# Side-chain choices in a minibinder against liver fatty acid binding protein 1-A

The target, liver fatty acid binding protein 1-A: MAFTGKYQLESHENFEAFMKAVGVPDDEVEKGKDIKSISEIHQDGKDFKVTVTAGTKVILYSFTVGEECELETFTGDRAKTVVQMDGNKLTAFVKGIESVTELDGDTISNTLSFNGIVYKRISRRIS

The starting 64-residue minibinder: ESSQERMARIFYRHLREVEARGEKMDEDTVREFFDILRREGTEGDIYYVLVWFGENGALAELLQ

In silico complex, binder last:
């Protein structure tokens, strides 16, 4: 099944430990744990366009599976990666972070790994 | 000045200062970055960074 759809972040696991390990201060970690993002995915074969909205902030991703792409960073710089797909699973590495995204029915899970610390996000299709 | 432009200005100034001390970005200097951002940025800037980190783990950019 195509990833195409609109998904809302429902829950996450280990967010606080992950952010603290990077150096994010406790006050800011507390602000971040309740952010509810909406991800709108448009998939056409191997071509993906993803729009993430959290409050008034918008992040856009565009990639073709198997081809090198550039993802925007928070400073406006570009980071290169290649997204791989195996069935309903997307895998990418960006600057030492492994991202594994898996579609299962109406649920998308995304697992981020850095320095042995794993953080997981669970989102549910809302249209 | 957009949030991205302000982020870039504050982050790269801090990175240069860290490097001038003979240090590299790590957990402690990332904490310093957030302290600077709290003083010189806006609530929206901090929210913006947290969205980016939460969505794609753009932590490596801070840990160059």

The site centres on binder helix 3, which lies against target Met19, Ile35, Ile59 and Phe74 and reaches Tyr119 and Arg121. Binder helix 1 covers the target loop around Phe74 and Thr75, helix 2 meets the target stretch from Val22 to Glu28, and the C-terminal tail runs past target Lys95, Ile97 and Phe114.

All structures and binding effects here are computed, and none has been tested experimentally. Each candidate is built on the working design, meaning the best so far, and compared with it.

## The contacts around target Phe74 and Val24

The first candidate is F34N+E61L. Binder Phe34 rests on target Val24, Pro25 and Glu28, while binder Glu61 hydrogen-bonds to target Thr73 and touches Phe74. In the prediction, the change seems to hurt. No reliable bound structure emerges, but losing an aromatic contact or a hydrogen bond could explain it.

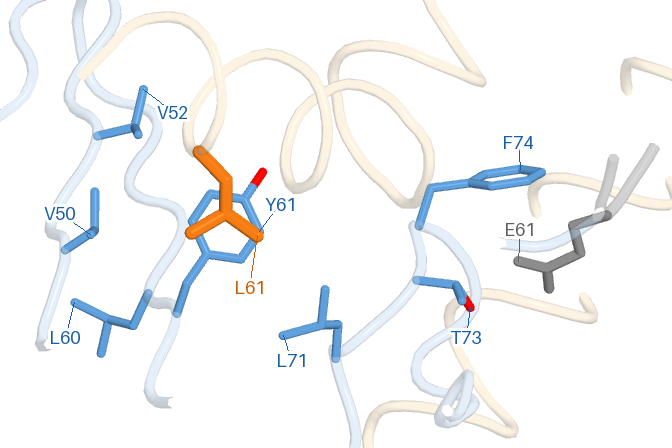
E61L overlaid on the earlier pose near target Tyr61, Thr73 and Phe74, with the old side chain gray, the new one orange and target residues blue. Here and below, any dashes link polar atoms that lie close in one sampled model; the description keeps to bonds found in a majority of the models.

Next is A8L+F53I. Binder Ala8 grazes target Thr75, and binder Phe53 sits against target Met19, Val24 and Phe74. Predicted binding comes out weaker than for the working design. The binder's placement is uncertain, so crowding at position 8 cannot be told apart from lost packing at 53.

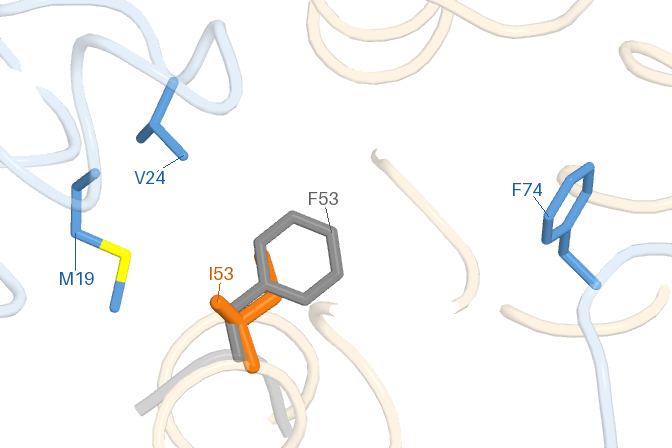
F53I beside target Met19, Val24 and Phe74.

E27M+F53Y adds a hydroxyl to that same ring and replaces binder Glu27, which skims target Lys20 through Gly23. With these mutations, the complex is expected to form less readily. A hydroxyl may suit that greasy patch poorly, though there is no dependable geometry to check this against.

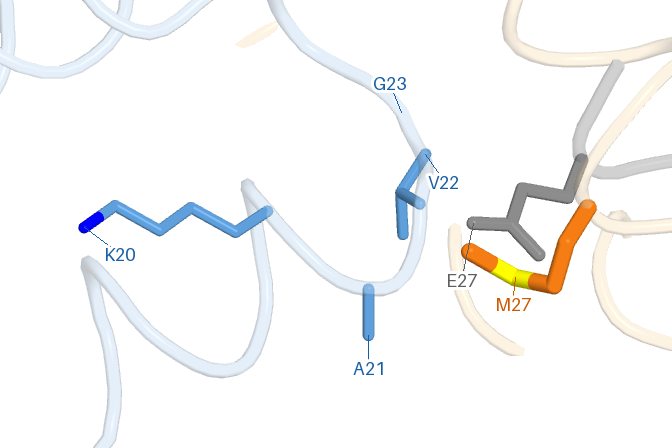
E27M beside target Lys20, Ala21, Val22 and Gly23.

In Q4R+Y12F, the outgoing binder residues Gln4 and Tyr12 hydrogen-bond to target Glu72 and Asp77, respectively. This candidate is predicted to underperform the working design. Its contacts are unresolved, but phenylalanine lacks the hydroxyl needed for the bond to target Asp77, which is one plausible cost.

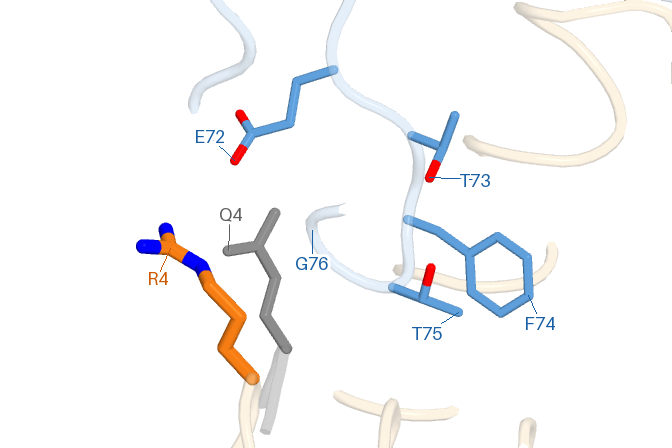
Q4R overlaid on the earlier pose, with target Glu72 through Gly76.

M7Q+R38H alters binder Met7, which leans on target Phe74, and binder Arg38, which forms a salt bridge with target Glu28. Against the working design, the pair lowers predicted affinity. No trustworthy pose results. Glutamine is more polar than methionine, and histidine is shorter than arginine and mostly uncharged, so either contact might suffer.

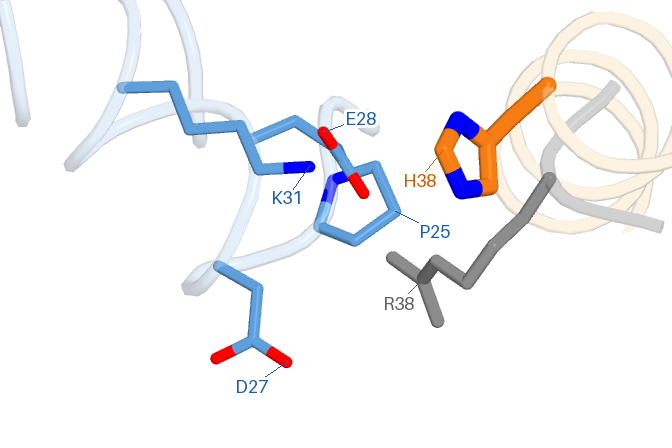
R38H overlaid on the earlier pose near target Pro25, Asp27, Glu28 and Lys31.

## Helix 3 and its neighbours

M7V+G44D, still on the starting sequence, changes binder Met7 beside target Phe74 and binder Gly44, which hardly reaches target Lys57. The change seems to help predicted binding greatly, and this becomes the working design. Binder Val7 keeps the contact with target Phe74, and binder Asp44 forms a salt bridge with target Lys57. That charge pair is an attractive explanation, but neither mutation is tested alone, and contacts along the tail shift too.

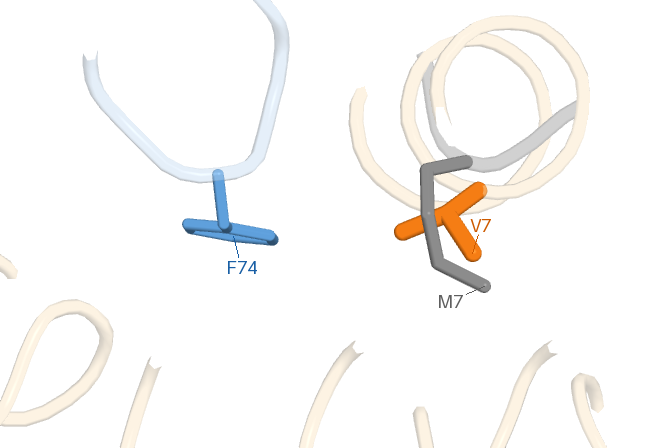
M7V beside target Phe74.

Y12L+E55M replaces two polar side chains. Binder Tyr12 hydrogen-bonds to target Thr75 and Asp77, while binder Glu55 pairs with target Arg121 and lies along Val52, Ile59 and Tyr61. Computed binding comes out much weaker. Binder Leu12 makes no lasting contact, and Met55 keeps some packing without the salt bridge. Hydrophobic bulk apparently cannot stand in for one or both polar interactions.

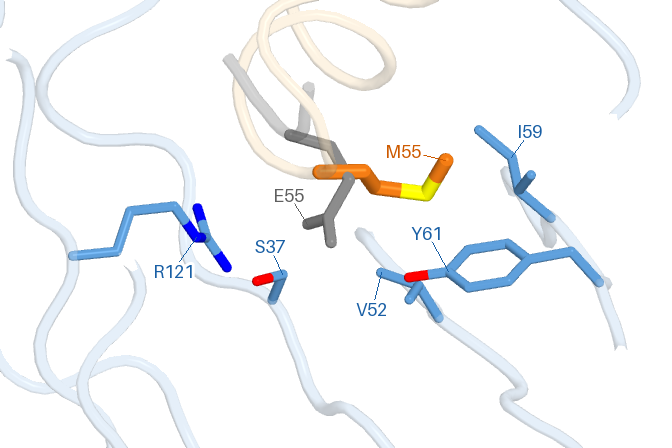
E55M among target Ser37, Val52, Ile59, Tyr61 and Arg121.

Now take Y48F+A60K. Binder Tyr48 touches target Lys57 and Phe74 and hydrogen-bonds to the latter's backbone, while binder Ala60 meets target Phe18 and Phe114. The mutated complex is expected to form far less readily. Without a credible pose, the suspects are the missing hydroxyl and a charge pushed into nonpolar surroundings.

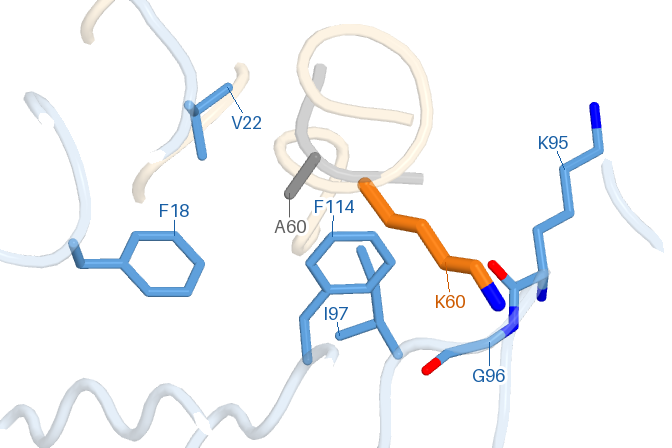
A60K overlaid on the earlier pose near target Phe18, Val22, Ile97 and Phe114.

L50F+F53L moves an aromatic ring along helix 3. Binder Leu50 contacts target Glu28, Lys31 and Gly32, and binder Phe53 contacts target Phe18, Met19, Val22 and Val24. This candidate falls far short of the working design in predicted binding. Binder Phe50 reaches new partners, including target Phe15 and Ile35, while binder Leu53 keeps only target Met19. Hydrogen bonds to target Tyr119 and Tyr61 disappear, suggesting that the helix sits less well despite the ring's wider reach.

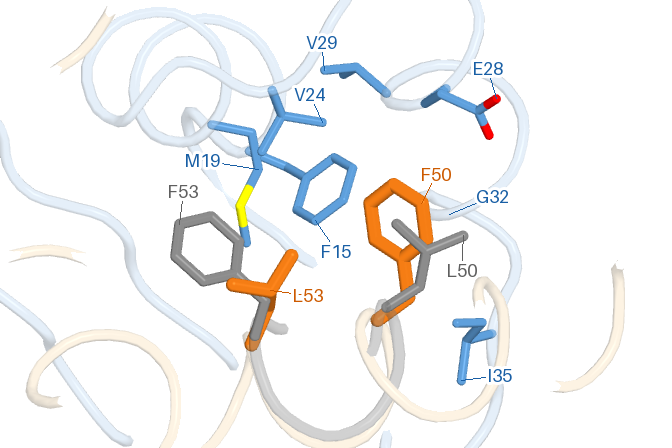
L50F+F53L among target Phe15, Met19, Val24, Glu28 and Ile35.

F11Q+N56I changes binder Phe11, which covers target Phe74 and Thr75, and binder Asn56, which hydrogen-bonds to target Tyr61. The pair lowers modelled affinity relative to the working design. Binder Gln11 retains only target Thr75, and binder Ile56 trades the hydrogen bond for packing against target Val94 and Ile97. Either loss could matter, as could the loss of binder Gly54's backbone bond to target Tyr119.

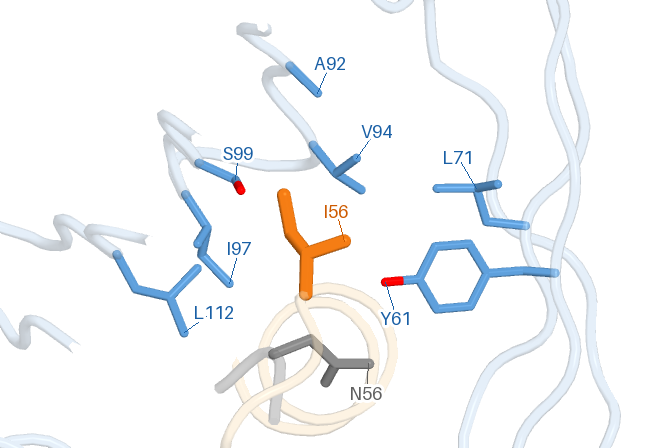
N56I near target Tyr61, Val94 and Ile97.

In E27A+F53I, binder Glu27 starts out against target Gly23, and binder Phe53 against the hydrophobic patch around target Met19. The change seems to help in the model, and both mutations are carried forward. Binder Ala27 only brushes the target, and Ile53 touches just target Met19, so the contacts do not explain the gain. F53I was also in an earlier losing pair, with a different partner and background, which shows why a pair's result cannot be pinned on one member.

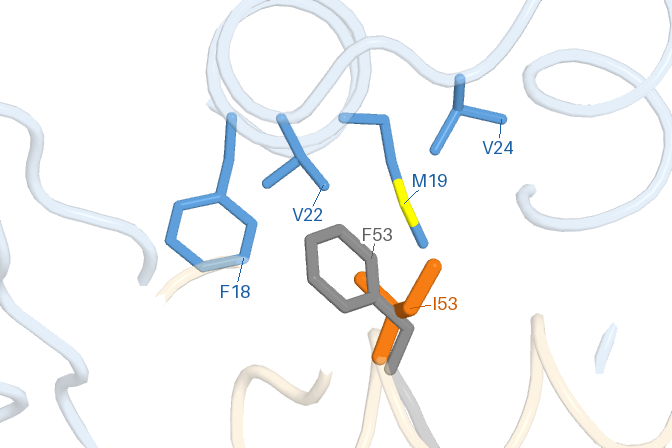
F53I beside target Phe18, Met19, Val22 and Val24.

## The tail and the flanking helices

A60L enlarges binder Ala60, which now touches target Phe114. Predicted binding comes out about equal to the working design, so alanine stays. Binder Leu60 adds contacts with target Phe18, Val22, Ile97 and Ile117, while binder Gly54 loses its bond to target Tyr119. The gains and the loss may cancel.

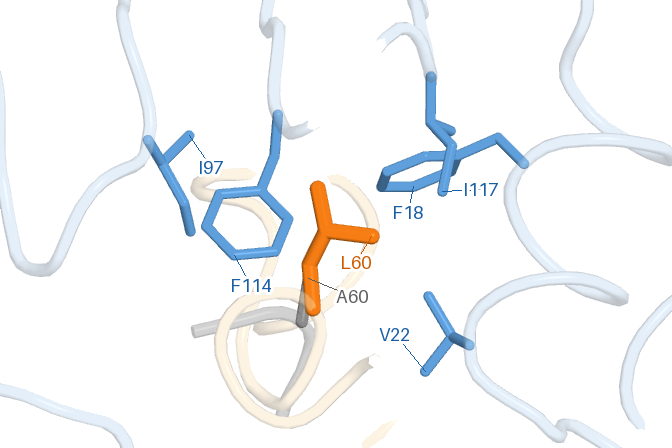
A60L among target Phe18, Val22, Ile97, Phe114 and Ile117.

Y12K replaces binder Tyr12, the hydrogen-bond partner of target Thr75 and Asp77. The complex is expected to form about as readily as before, and the mutation is not kept. Binder Lys12 makes a salt bridge with target Asp77. Since phenylalanine and leucine both appeared in losing pairs, a polar partner for that aspartate may matter more than the ring.

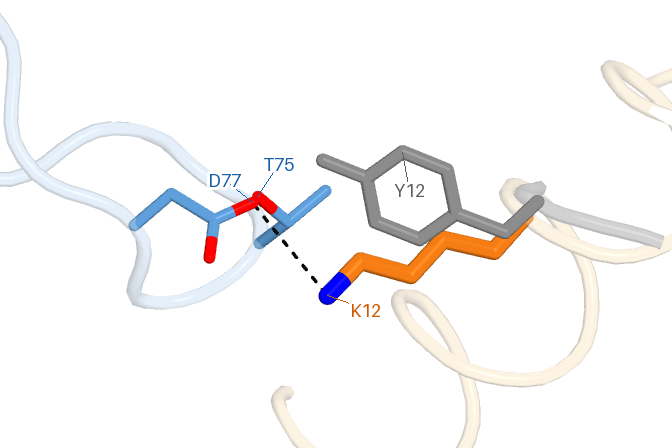
Y12K beside target Thr75 and Asp77.

E61V+Q64L makes the tail more hydrophobic. Binder Glu61 lies against target Lys95, and binder Gln64 just reaches target Asn115. This candidate is predicted to underperform the working design by a wide margin. Binder Val61 meets target Ile97 and binder Leu64 meets target Val22 and Phe114, while binder Ala60 loses its hold on that phenylalanine. The new side chains may pull the tail into a poorer arrangement.

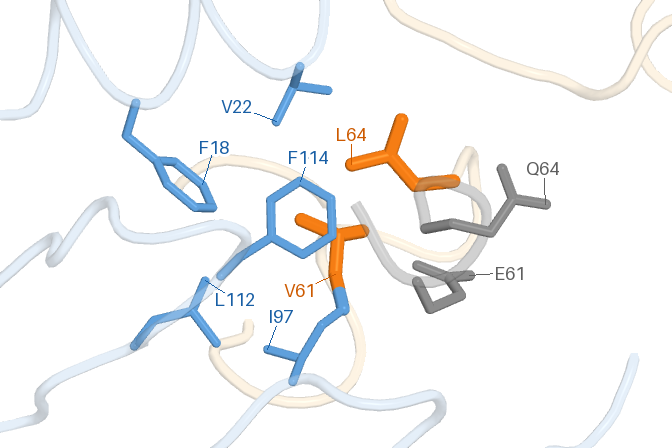
E61V+Q64L near target Val22, Ile97 and Phe114, with the old binder overlaid on the new pose.

V30L lengthens binder Val30, which nestles against target Val22 and Gly23. With the working design as baseline, it lowers predicted affinity. Binder Leu30 keeps only target Val22, and nearby binder Phe34 gains target Gly23 but loses Glu28. Leucine's shape probably fits this close approach less well.

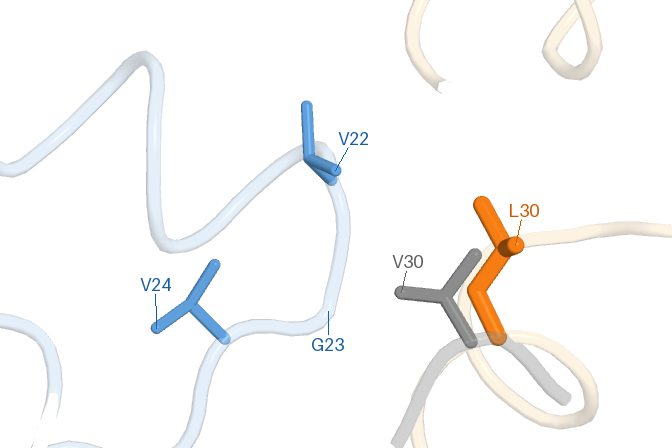
V30L beside target Val22, Gly23 and Val24.

Y12K+V30I revisits binder Tyr12, at target Thr75 and Asp77, and binder Val30, at target Val22 and Gly23. The change seems to do essentially nothing to predicted binding and is not adopted. Binder Lys12 again pairs with target Asp77, and binder Ile30 preserves valine's contacts. Isoleucine shares valine's beta branch and leucine does not, which may be why they fare differently.

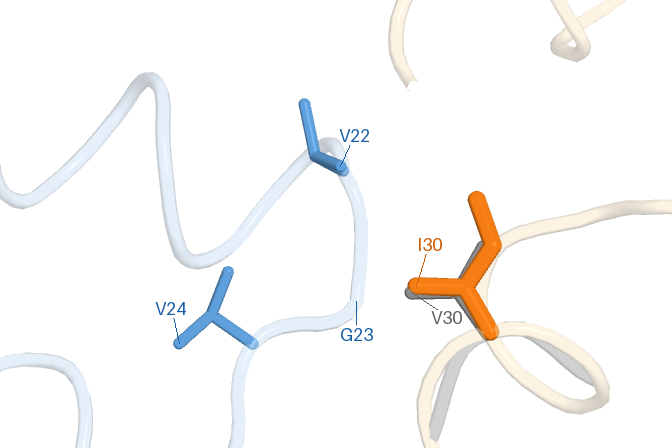
V30I beside target Val22, Gly23 and Val24.

Q4I+A8S acts on helix 1. Binder Gln4 hydrogen-bonds to target Glu72 and lies over Thr75 and Gly76, while binder Ala8 touches target Thr75. Modelled binding comes out about level, leaving the working design unchanged. Binder Ile4 keeps the packing without the hydrogen bond, and Ser8 adds one to the backbone of target Thr75, possibly in compensation.

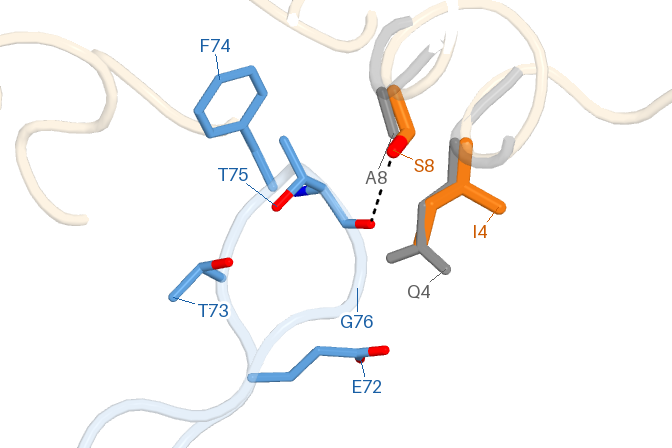
Q4I+A8S along target Glu72 through Gly76.

L62Y replaces binder Leu62, which at this stage has no consistent contact with the target. With tyrosine there, the complex is expected to form more readily, and the mutation joins the working design. Binder Tyr62 makes only glancing contact with target Phe74. The gain belongs to this single mutation, but so faint a contact does not explain it.

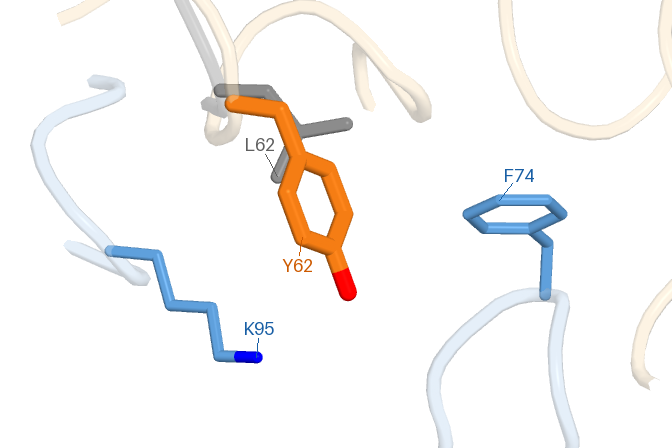
L62Y near target Phe74 and Lys95.

V30M+W52V changes binder Val30, against target Val22 and Gly23, and binder Trp52, which spans target Ile59, Glu72, Thr73 and Phe74. This candidate trails far behind the working design in predicted binding. Binder Met30 retains only target Gly23, and binder Val52 only target Ile59 and Phe74. Losing the broad indole surface is a likely cost, though methionine also lacks the beta branch that seems to suit position 30.

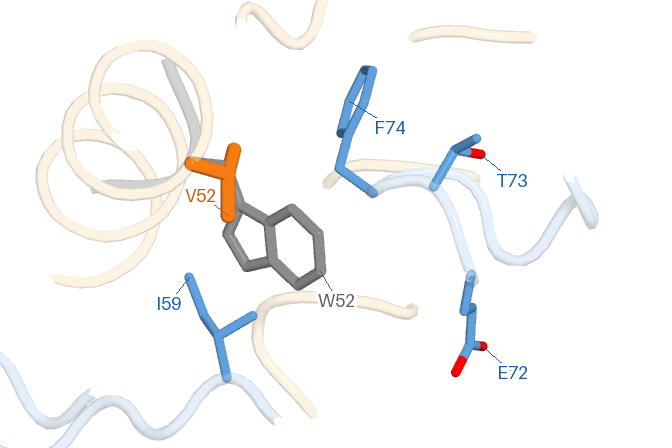
W52V beside target Ile59, Glu72, Thr73 and Phe74.

## The interface as a whole

The best design carries M7V+E27A+G44D+F53I+L62Y. Its predicted binding is far better than that of the start, and its interface is modelled with confidence.

Its sequence is: ESSQERVARIFYRHLREVEARGEKMDADTVREFFDILRREGTEDDIYYVLVWIGENGALAEYLQ

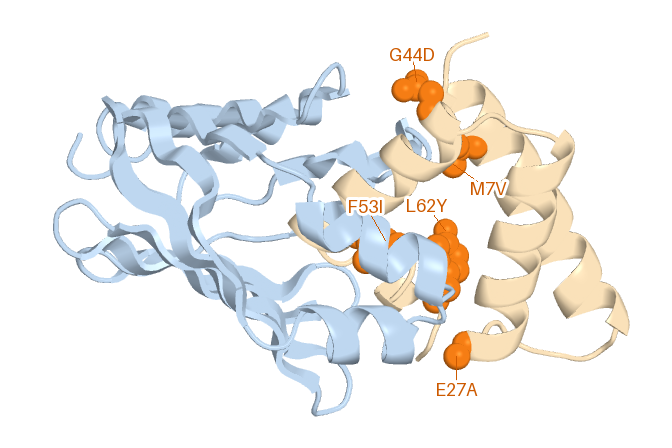
The final complex, with the target pale blue, the binder pale orange and side chains that differ from the start as orange spheres.

The predictions favor a helix 3 that combines packing with well-placed charges. Binder Tyr47, Tyr48 and Trp52 supply broad aromatic surfaces, while acids at 44 and 55 pair with target Lys57 and Arg121. The backbone of binder Gly54 bonds to target Tyr119 and Arg121, and binder Asn56 to target Tyr61. Aliphatic residues serve at binder positions 50 and 53. Much of this rests on contacts and paired mutations, so individual preferences are tentative.

On the binder's flanks, the predictions favor nonpolar residues at 7 and 11 against target Phe74, tyrosine or lysine at 12 facing target Asp77, a beta-branched residue at 30, phenylalanine at 34, and arginine at 38 opposite target Glu28. In the tail they prefer tyrosine to leucine at 62 and accept alanine or leucine at 60.

They argue against leucine at binder position 30 and, less directly, against shrinking Trp52, putting lysine at 60, or swapping the polar residues at 12, 55, 56, 61 and 64 for hydrophobic ones. Extra hydrophobic contact alone does not reliably improve predicted binding, especially when it costs a hydrogen bond or salt bridge.